Shaping a minibinder against a bacterial DUF6922 protein

Let me begin with a tryptophan. It sat in a loop of our target, a bacterial DUF6922 domain-containing protein, and offered its broad ring at a site that also held a phenylalanine, several tyrosines and a second tryptophan. Facing it was a 94-residue minibinder. All the structures and binding outcomes I describe were computed, and none was measured.

The target sequence: MTLEKFVKTRQFLFWSVDPEKLHLLNPEAVVETILNYGDWDDVQTLIKILGIKRVAKIFQKQISNWRTNYDEKIIYYFKRYFNKYA

The starting binder: SNMEKIERLFREFASAAENREEKARINRLARELESAILREPDPEKIVRFLRSGGNSELLIRALDAAYEQGIPSLKRLRKAFAAAQIEYLLRKFQ

Co-folded model of the target and the binder:
């Protein structure tokens, strides 16, 4: 399953995006949304599509430079998760 | 119990959304469900409920149907489920 197809099955997670523009979402935007609001199966599907090293790299860049849209608990959990498994 | 209330509201929300009932009712149920989830002190109960009986799949269908209908409280409801999930994950990881 491609990233584009996965996003289309989860349109309700992308409430700020015009439905006609969902196919234009870059992987960074999808990672941010799924790690914040996806269920655990969605997180695992994302990792299967992109690979855990790529997801971890995107996540680390997103939290390292300035303010992020991630809640504190999400940052804490996924930092430890990717440190252990990526 | 609070979980019995959450389970009832969940079923009512999902039924209303999939049956395309009145939008005001769907939205009201979404807000009531959000509030009940946020008041549940044990996030494991919420996660276990969603993983049982096909409830995870039912939630996805209901959220999709409500999204198609333009229901405004879906962001809040999804955030409430996500908050329960992250609390559960934090407890299990440690």
């Amino acid at each position: 399953m491609t990233l584009e197809k996965f996003v289309k099955t989860r349109q309700f997670l992308f409430w700020s995006v015009d439905p006609e523009k969902l196919h234009l979402l870059n992987p960074e935007a999808v990672v941010e949304t799924i790690l914040n609001y996806g269920d655990w199966d969605d997180v695992q599907t994302l990792i299967k599509i992109l690979g855990i090293k790529r997801v971890a790299k995107i996540f680390q860049k997103q939290i390292s430079n300035w303010r992020t849209n991630y809640d504190e608990k999400i940052i804490y959990y996924f930092k430890r998760y990717f440190n252990k498994y990526a | 119990s609070n979980m019995e209330k959450i389970e009832r509201l969940f079923r009512e929300f999902a039924s209303a959304a999939e049956n395309r009932e009145e939008k005001a009712r769907i939205n009201r149920l979404a807000r009531e469900l959000e509030s009940a989830i946020l008041r549940e002190p044990d996030p494991e109960k919420i996660v276990r409920f969603l993983r049982s009986g096909g409830n995870s799949e039912l939630l996805i269908r209901a959220l999709d149907a409500a999204y198609e209908q333009g229901i405004p409280s879906l962001k809040r409801l999804r955030k409430a489920f996500a908050a329960a999930q992250i609390e559960y994950l934090l407890r299990k990881f440690q």

That loop tryptophan was the target's W15. The binder's fifth helix ran from there past target Y37 to W40 and Y77, while its fourth helix covered target F12. Each round altered the best binder so far, which I'll call the working design, and was judged against it.

Round one was D64S, at a fourth-helix aspartate that only grazed target F12. The variant behaved as an improved binder in the prediction and became the working design. The serine merely brushed target T9 and F12, so contacts hardly explained the gain. Perhaps shedding a charge beside an aromatic ring helped.

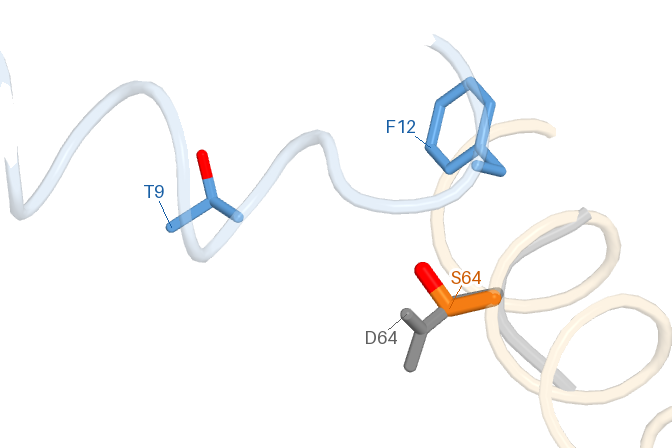
D64S beside target T9 and F12, with the old side chain gray, the new one orange and target residues blue. Only one of the repeated predictions is pictured each time, with dashes for its possible hydrogen bonds; the description keeps to bonds found in a majority of the models.

Round two, A82L/I86A, moved to the fifth helix, where A82 rested on target Y37 and I86 on target K73, I74 and Y77. The predicted binding verdict: greatly worsened. The binder could not be placed reliably. Leucine may have crowded the tyrosine, or alanine may have left a hollow.

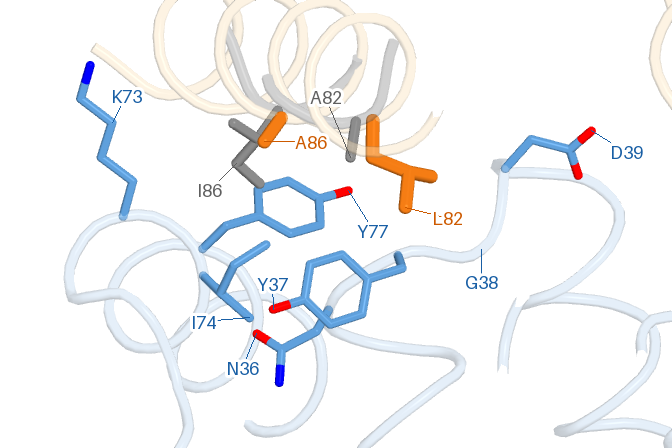
A82L/I86A overlaid on the earlier pose, with target Y37, K73, I74 and Y77.

Round three, F93Q, replaced a ring near the binder's end that lay against target Y77 and R80. Upon this change, the complex was predicted to form far less readily. Glutamine kept only Y77, and farther away binder R78 shifted from target W15 toward D39 and D42. A polar amide was probably a poor cover for the tyrosine.

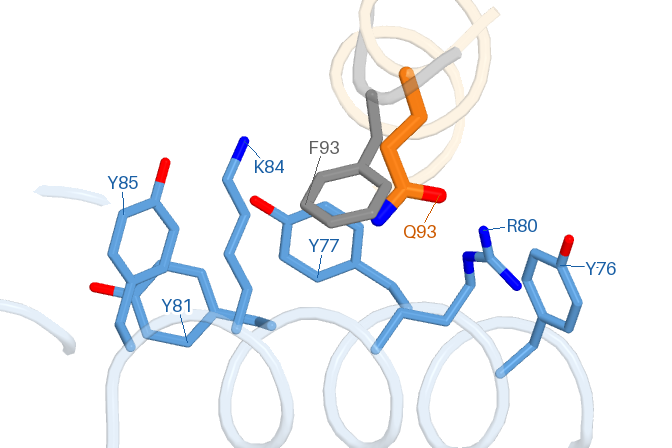
F93Q with target Y77, R80 and Y81.

Round four was Y67G/K75L. Binder Y67 leaned on target Q11 and F12, and binder K75 on target W15. When the pair was introduced, modelled binding was severely weakened. Glycine made no lasting contact, and although leucine still met W15, binder R78 no longer did. Glycine removed a ring and can loosen a helix, but either change could have been responsible.

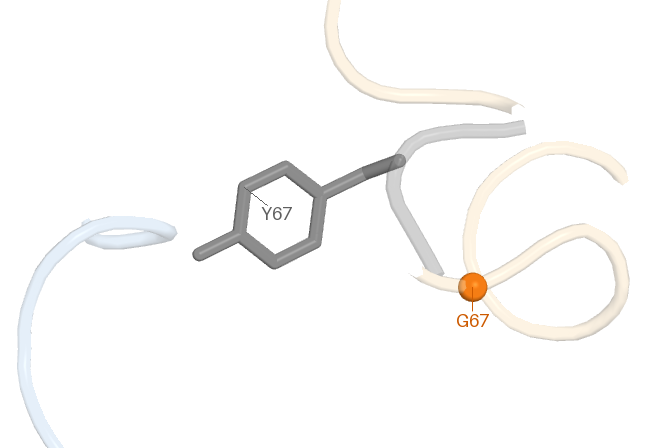
Y67G, with the earlier binder overlaid on the new pose.

Round five took K75L alone, at that same lysine against target W15. If I had to sum up the prediction in a word, it'd be worse, and by a lot. Leucine retained W15, but binder R78 lost its packing against target W15 and Y37. I suspect the flexible lysine shared this space better than a branched side chain could.

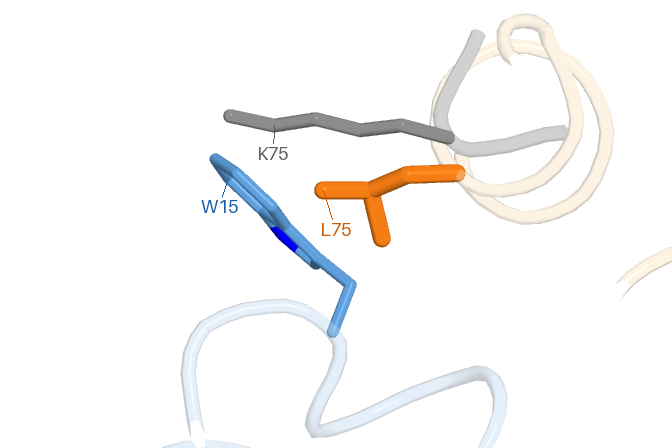
K75L beside target W15.

Round six, L63F/A82V, enlarged the binder residues touching target F12 and Y37, respectively. For the modelled interaction, the pair was favorable, and both changes joined D64S in the working design. Each position kept its partner, and binder R78 gained a salt bridge to target D42. Ring against ring at F12 was a plausible reason, though this round could not divide the credit.

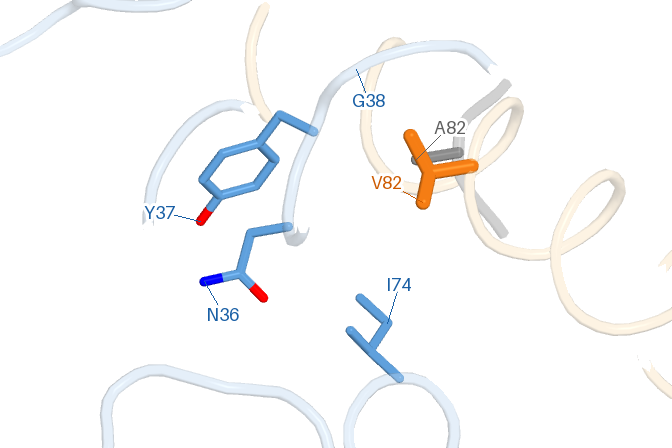
A82V with target N36, Y37, G38 and I74.

Round seven was F63L/F93L. Binder F63 lay on target F12, while F93 now reached target Y77, R80, Y81 and K84. The variant behaved as a compromised binder in the calculation. L63 still touched F12, but L93 fell short of Y81 and K84. Reduced surface at either position might have explained it.

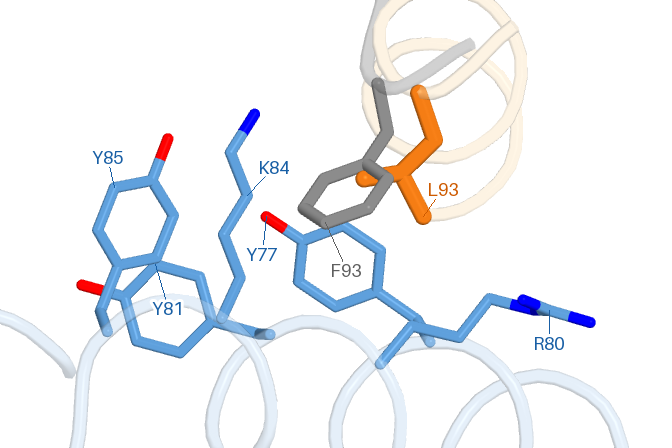
F93L facing target Y77, R80, Y81 and K84.

Round eight, F63L/R78V, changed the ring on target F12 again, along with a busy arginine. Binder R78 touched target L13 and W15, hydrogen-bonded to the Y37 backbone and paired with D42. The computed binding verdict: about steady, so the working design stayed put. Leucine kept F12, and valine kept only W15. Apparently the arginine's polar bonds brought little net benefit, perhaps because forming them meant giving up water.

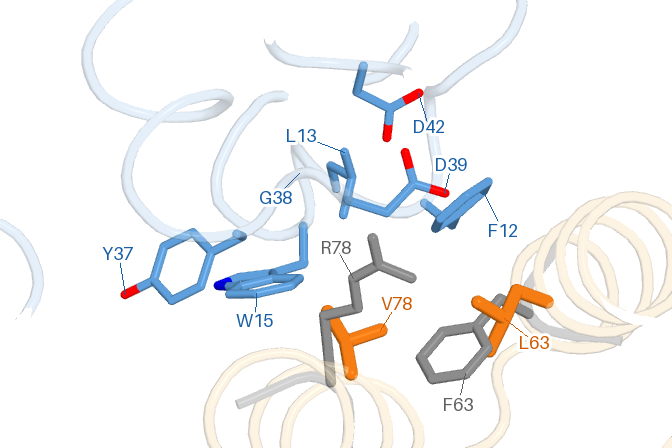
F63L/R78V with target F12, L13, W15, Y37 and D42.

Round nine was K79R/L89F, where binder K79 met target Y37 and L89 nestled against target W40 and Y77. Upon these changes, the modelled complex formed much less readily. Yet arginine added a hydrogen bond to Y37, and phenylalanine kept both aromatic neighbors. Elsewhere, binder I60, R78 and E87 lost their packing on target R10, W15 and K73, respectively, so the added bulk may have nudged the binder out of its seat.

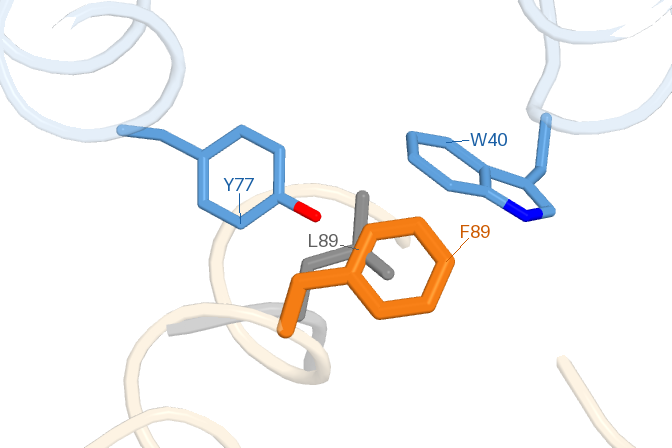
L89F beside target W40 and Y77.

Round ten, I60G/Y67A, trimmed the fourth helix, where I60 touched target R10 and Y67 covered target Q11 and F12. When both were introduced, predicted binding was drastically weakened. No trustworthy arrangement of the complex emerged. The helix had probably lost too much contact surface, or some of its own stability.

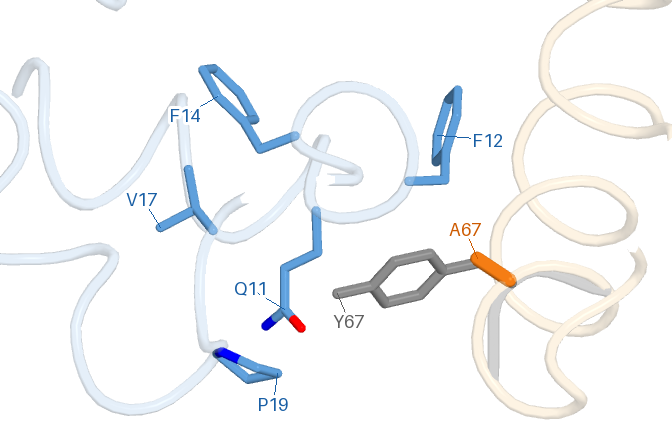
Y67A overlaid on the earlier pose, near target Q11, F12 and P19.

Round eleven was I86G/L89R, with binder I86 sitting against target K73 and I74, and L89 against target W40 and Y77. For computed binding, the pair was strongly unfavorable. The binder's position was left uncertain. Stripping one hydrophobic side chain and charging another likely spoiled this greasy patch.

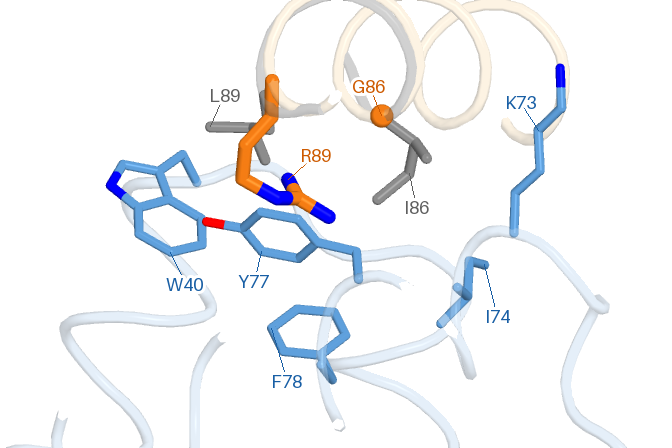
I86G/L89R overlaid on the earlier pose, with target W40, K73, I74 and Y77.

Round twelve was S56F/L90Y. Binder S56 just skimmed target D39, while L90 fitted against target K73, Y76 and Y77. My word for this prediction would be worse, and heavily so. With no dependable complex to inspect, I can only suggest that one or both new rings lacked room.

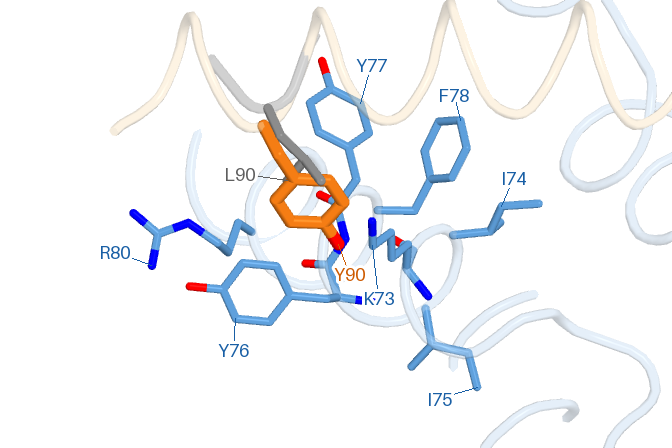
L90Y overlaid on the earlier pose, among target K73, Y76 and Y77.

Round thirteen isolated F63L, at the binder's ring on target F12. This variant was predicted to behave as a poorer binder. Leucine still reached F12, and binder Y67 picked up target W15, but R78 lost that tryptophan and I60 lost target R10. The larger ring seemed to seat the binder better. In hindsight, R78V may have offset this loss in round eight.

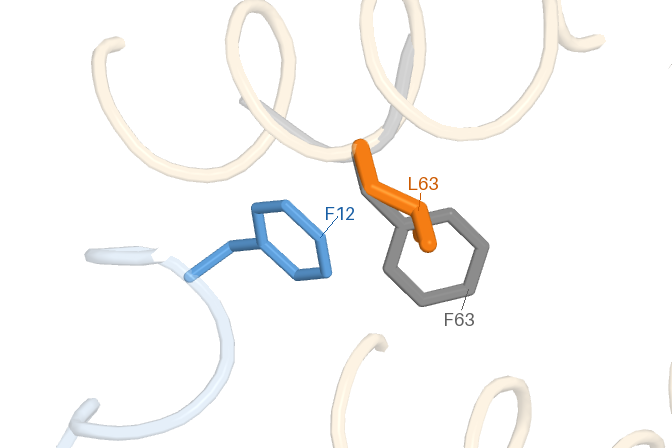
F63L against target F12.

Round fourteen was V82H/Q85N. Binder V82 touched target Y37, while Q85 hydrogen-bonded to the backbone of target G38 and W40 and lay along D39 and W40. The verdict on modelled binding: sharply worsened. No reliable placement was found. Asparagine, one carbon shorter, may have missed the backbone, or histidine may have been too bulky beside Y37.

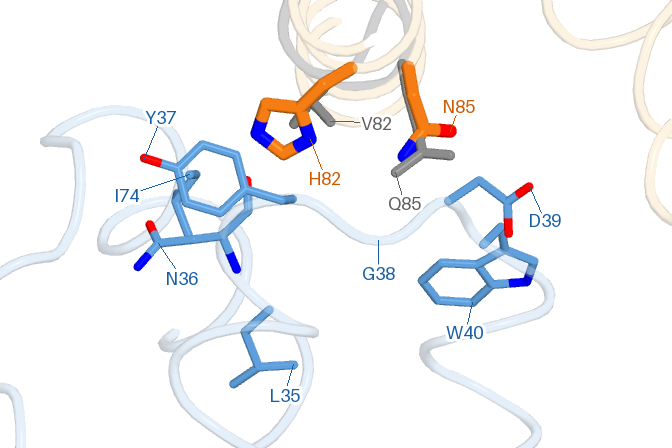
V82H/Q85N with target Y37, G38, D39 and W40.

Round fifteen, V82N/E87K, changed the valine on target Y37 and the glutamate that formed a salt bridge with target K73. With these in place, the complex was expected to form far less readily. Its geometry was unresolved. Lysine facing lysine could have caused repulsion, and a polar asparagine could have suited the tyrosine poorly.

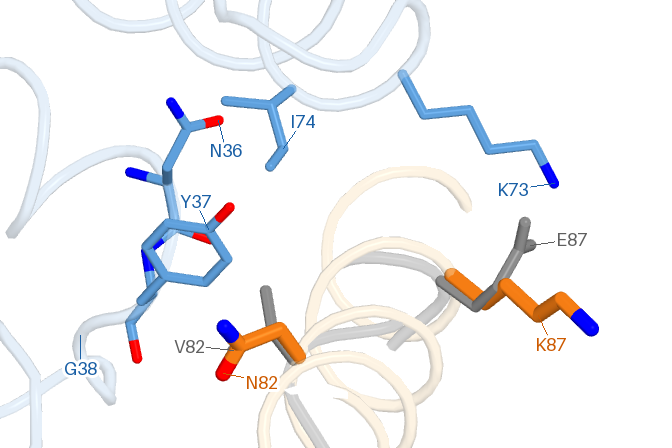
V82N/E87K overlaid on the earlier pose, with target Y37 and K73.

Round sixteen was R78M/L89K, at the arginine spanning target L13, W15, Y37 and D42 and the leucine on target W40 and Y77. When these went into the working design, computed binding was greatly weakened. Again there was no credible docking. Since position 78 had tolerated valine, I suspect the charge at 89, though it was never tested alone.

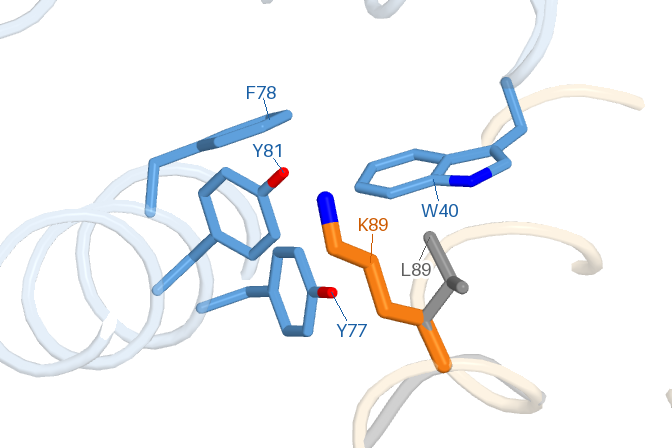
L89K overlaid on the earlier pose, beside target W40 and Y77.

Round seventeen took F93L by itself, at the ring touching target Y77, R80, Y81 and K84. In a word, the prediction was neutral, and the change was not kept. Leucine held Y77 and R80, so the outer contacts looked dispensable. Compare glutamine in round three: hydrophobic character seemed to matter more here than a ring.

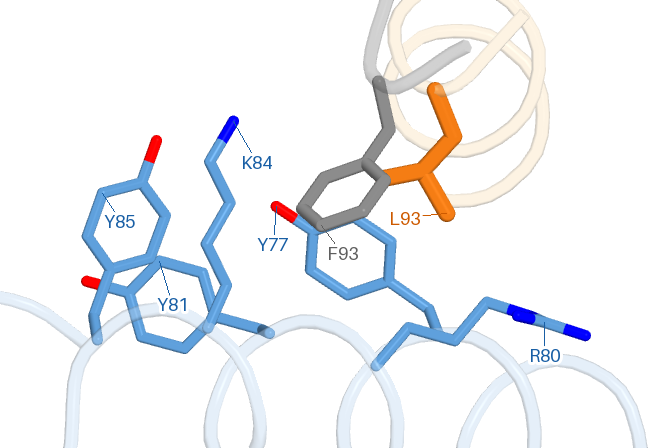
F93L alongside target Y77, R80, Y81 and K84.

Round eighteen, L90G, removed the binder side chain lying against target K73, Y76 and Y77. Its predicted effect on the interaction was highly unfavorable. The binder had no well-defined position afterward. Glycine probably left that surface uncovered and made the helix floppier.

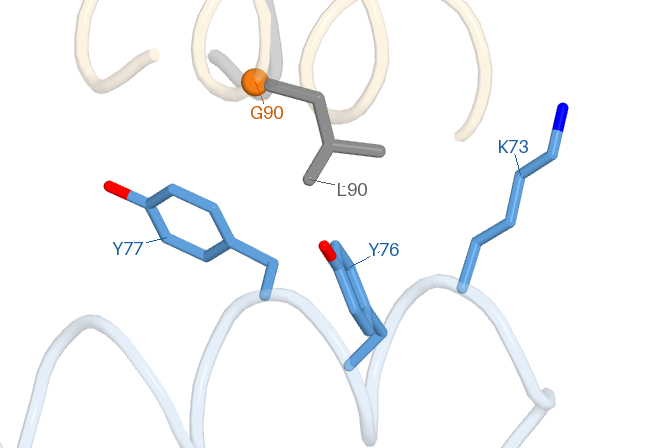
L90G overlaid on the earlier pose, with target K73, Y76 and Y77.

Round nineteen was V82A/F93L, shrinking the valine on target Y37 and the ring on target Y77, R80, Y81 and K84. The variant behaved as a better binder in the calculation and became the working design. Alanine kept Y37, and leucine now settled on target Y76 and Y77. Binder K79 gained target W15, while R78 lost its salt bridge to target D42. Because F93L alone was neutral, the gain seemed to depend on alanine, by itself or together with leucine, perhaps through a closer seating of the helix.

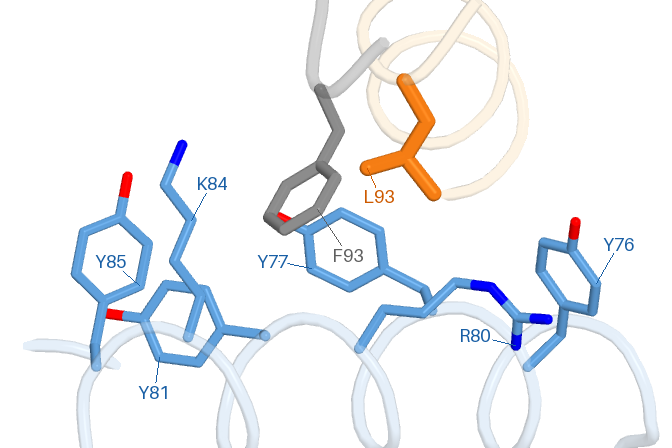
F93L with target Y76, Y77 and R80.

That variant was the best overall, with a confidently modelled interface and predicted binding far better than at the start. Its net changes were L63F/D64S/F93L, since position 82 had returned to alanine.

The final binder: SNMEKIERLFREFASAAENREEKARINRLARELESAILREPDPEKIVRFLRSGGNSELLIRAFSAAYEQGIPSLKRLRKAFAAAQIEYLLRKLQ

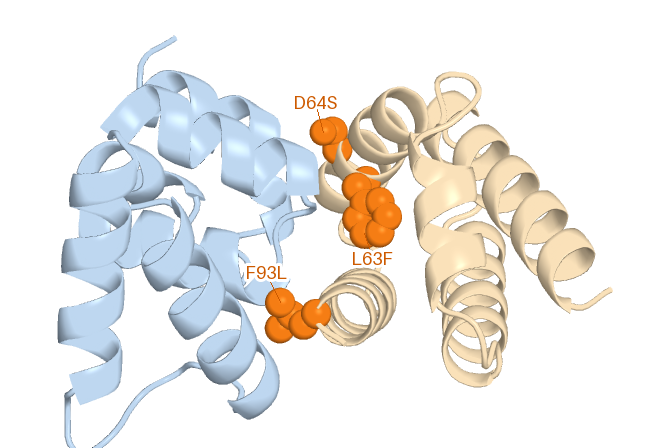
The whole final complex, target pale blue and binder pale orange, with the L63F/D64S/F93L side chains as orange spheres.

So what did this target want? Around its F12, the predictions favored phenylalanine over leucine at binder position 63 and serine over aspartate at 64, with Y67 retained. At its W15, they preferred lysine to leucine at binder 75. Position 78 tolerated valine in a paired change, but every variant seen to lose that position's contact with W15 fared worse. Against the target's Y37, the best design carried a small alanine at 82.

Farther along, the predictions favored a hydrophobic binder face of I86, L89, L90 and leucine or phenylalanine at 93, covering the target's W40 and its helix around Y77. Binder Q85 reached the target's loop backbone, and E87 paired with target K73. The clearest things to avoid were leucine at 75, glycine at 90 and glutamine at 93, each tested alone. Paired changes also argued, less directly, against bulky or polar residues at 82, charge or a ring at 89, tyrosine at 90, lysine at 87, and shortening positions 60, 67, 85 or 86.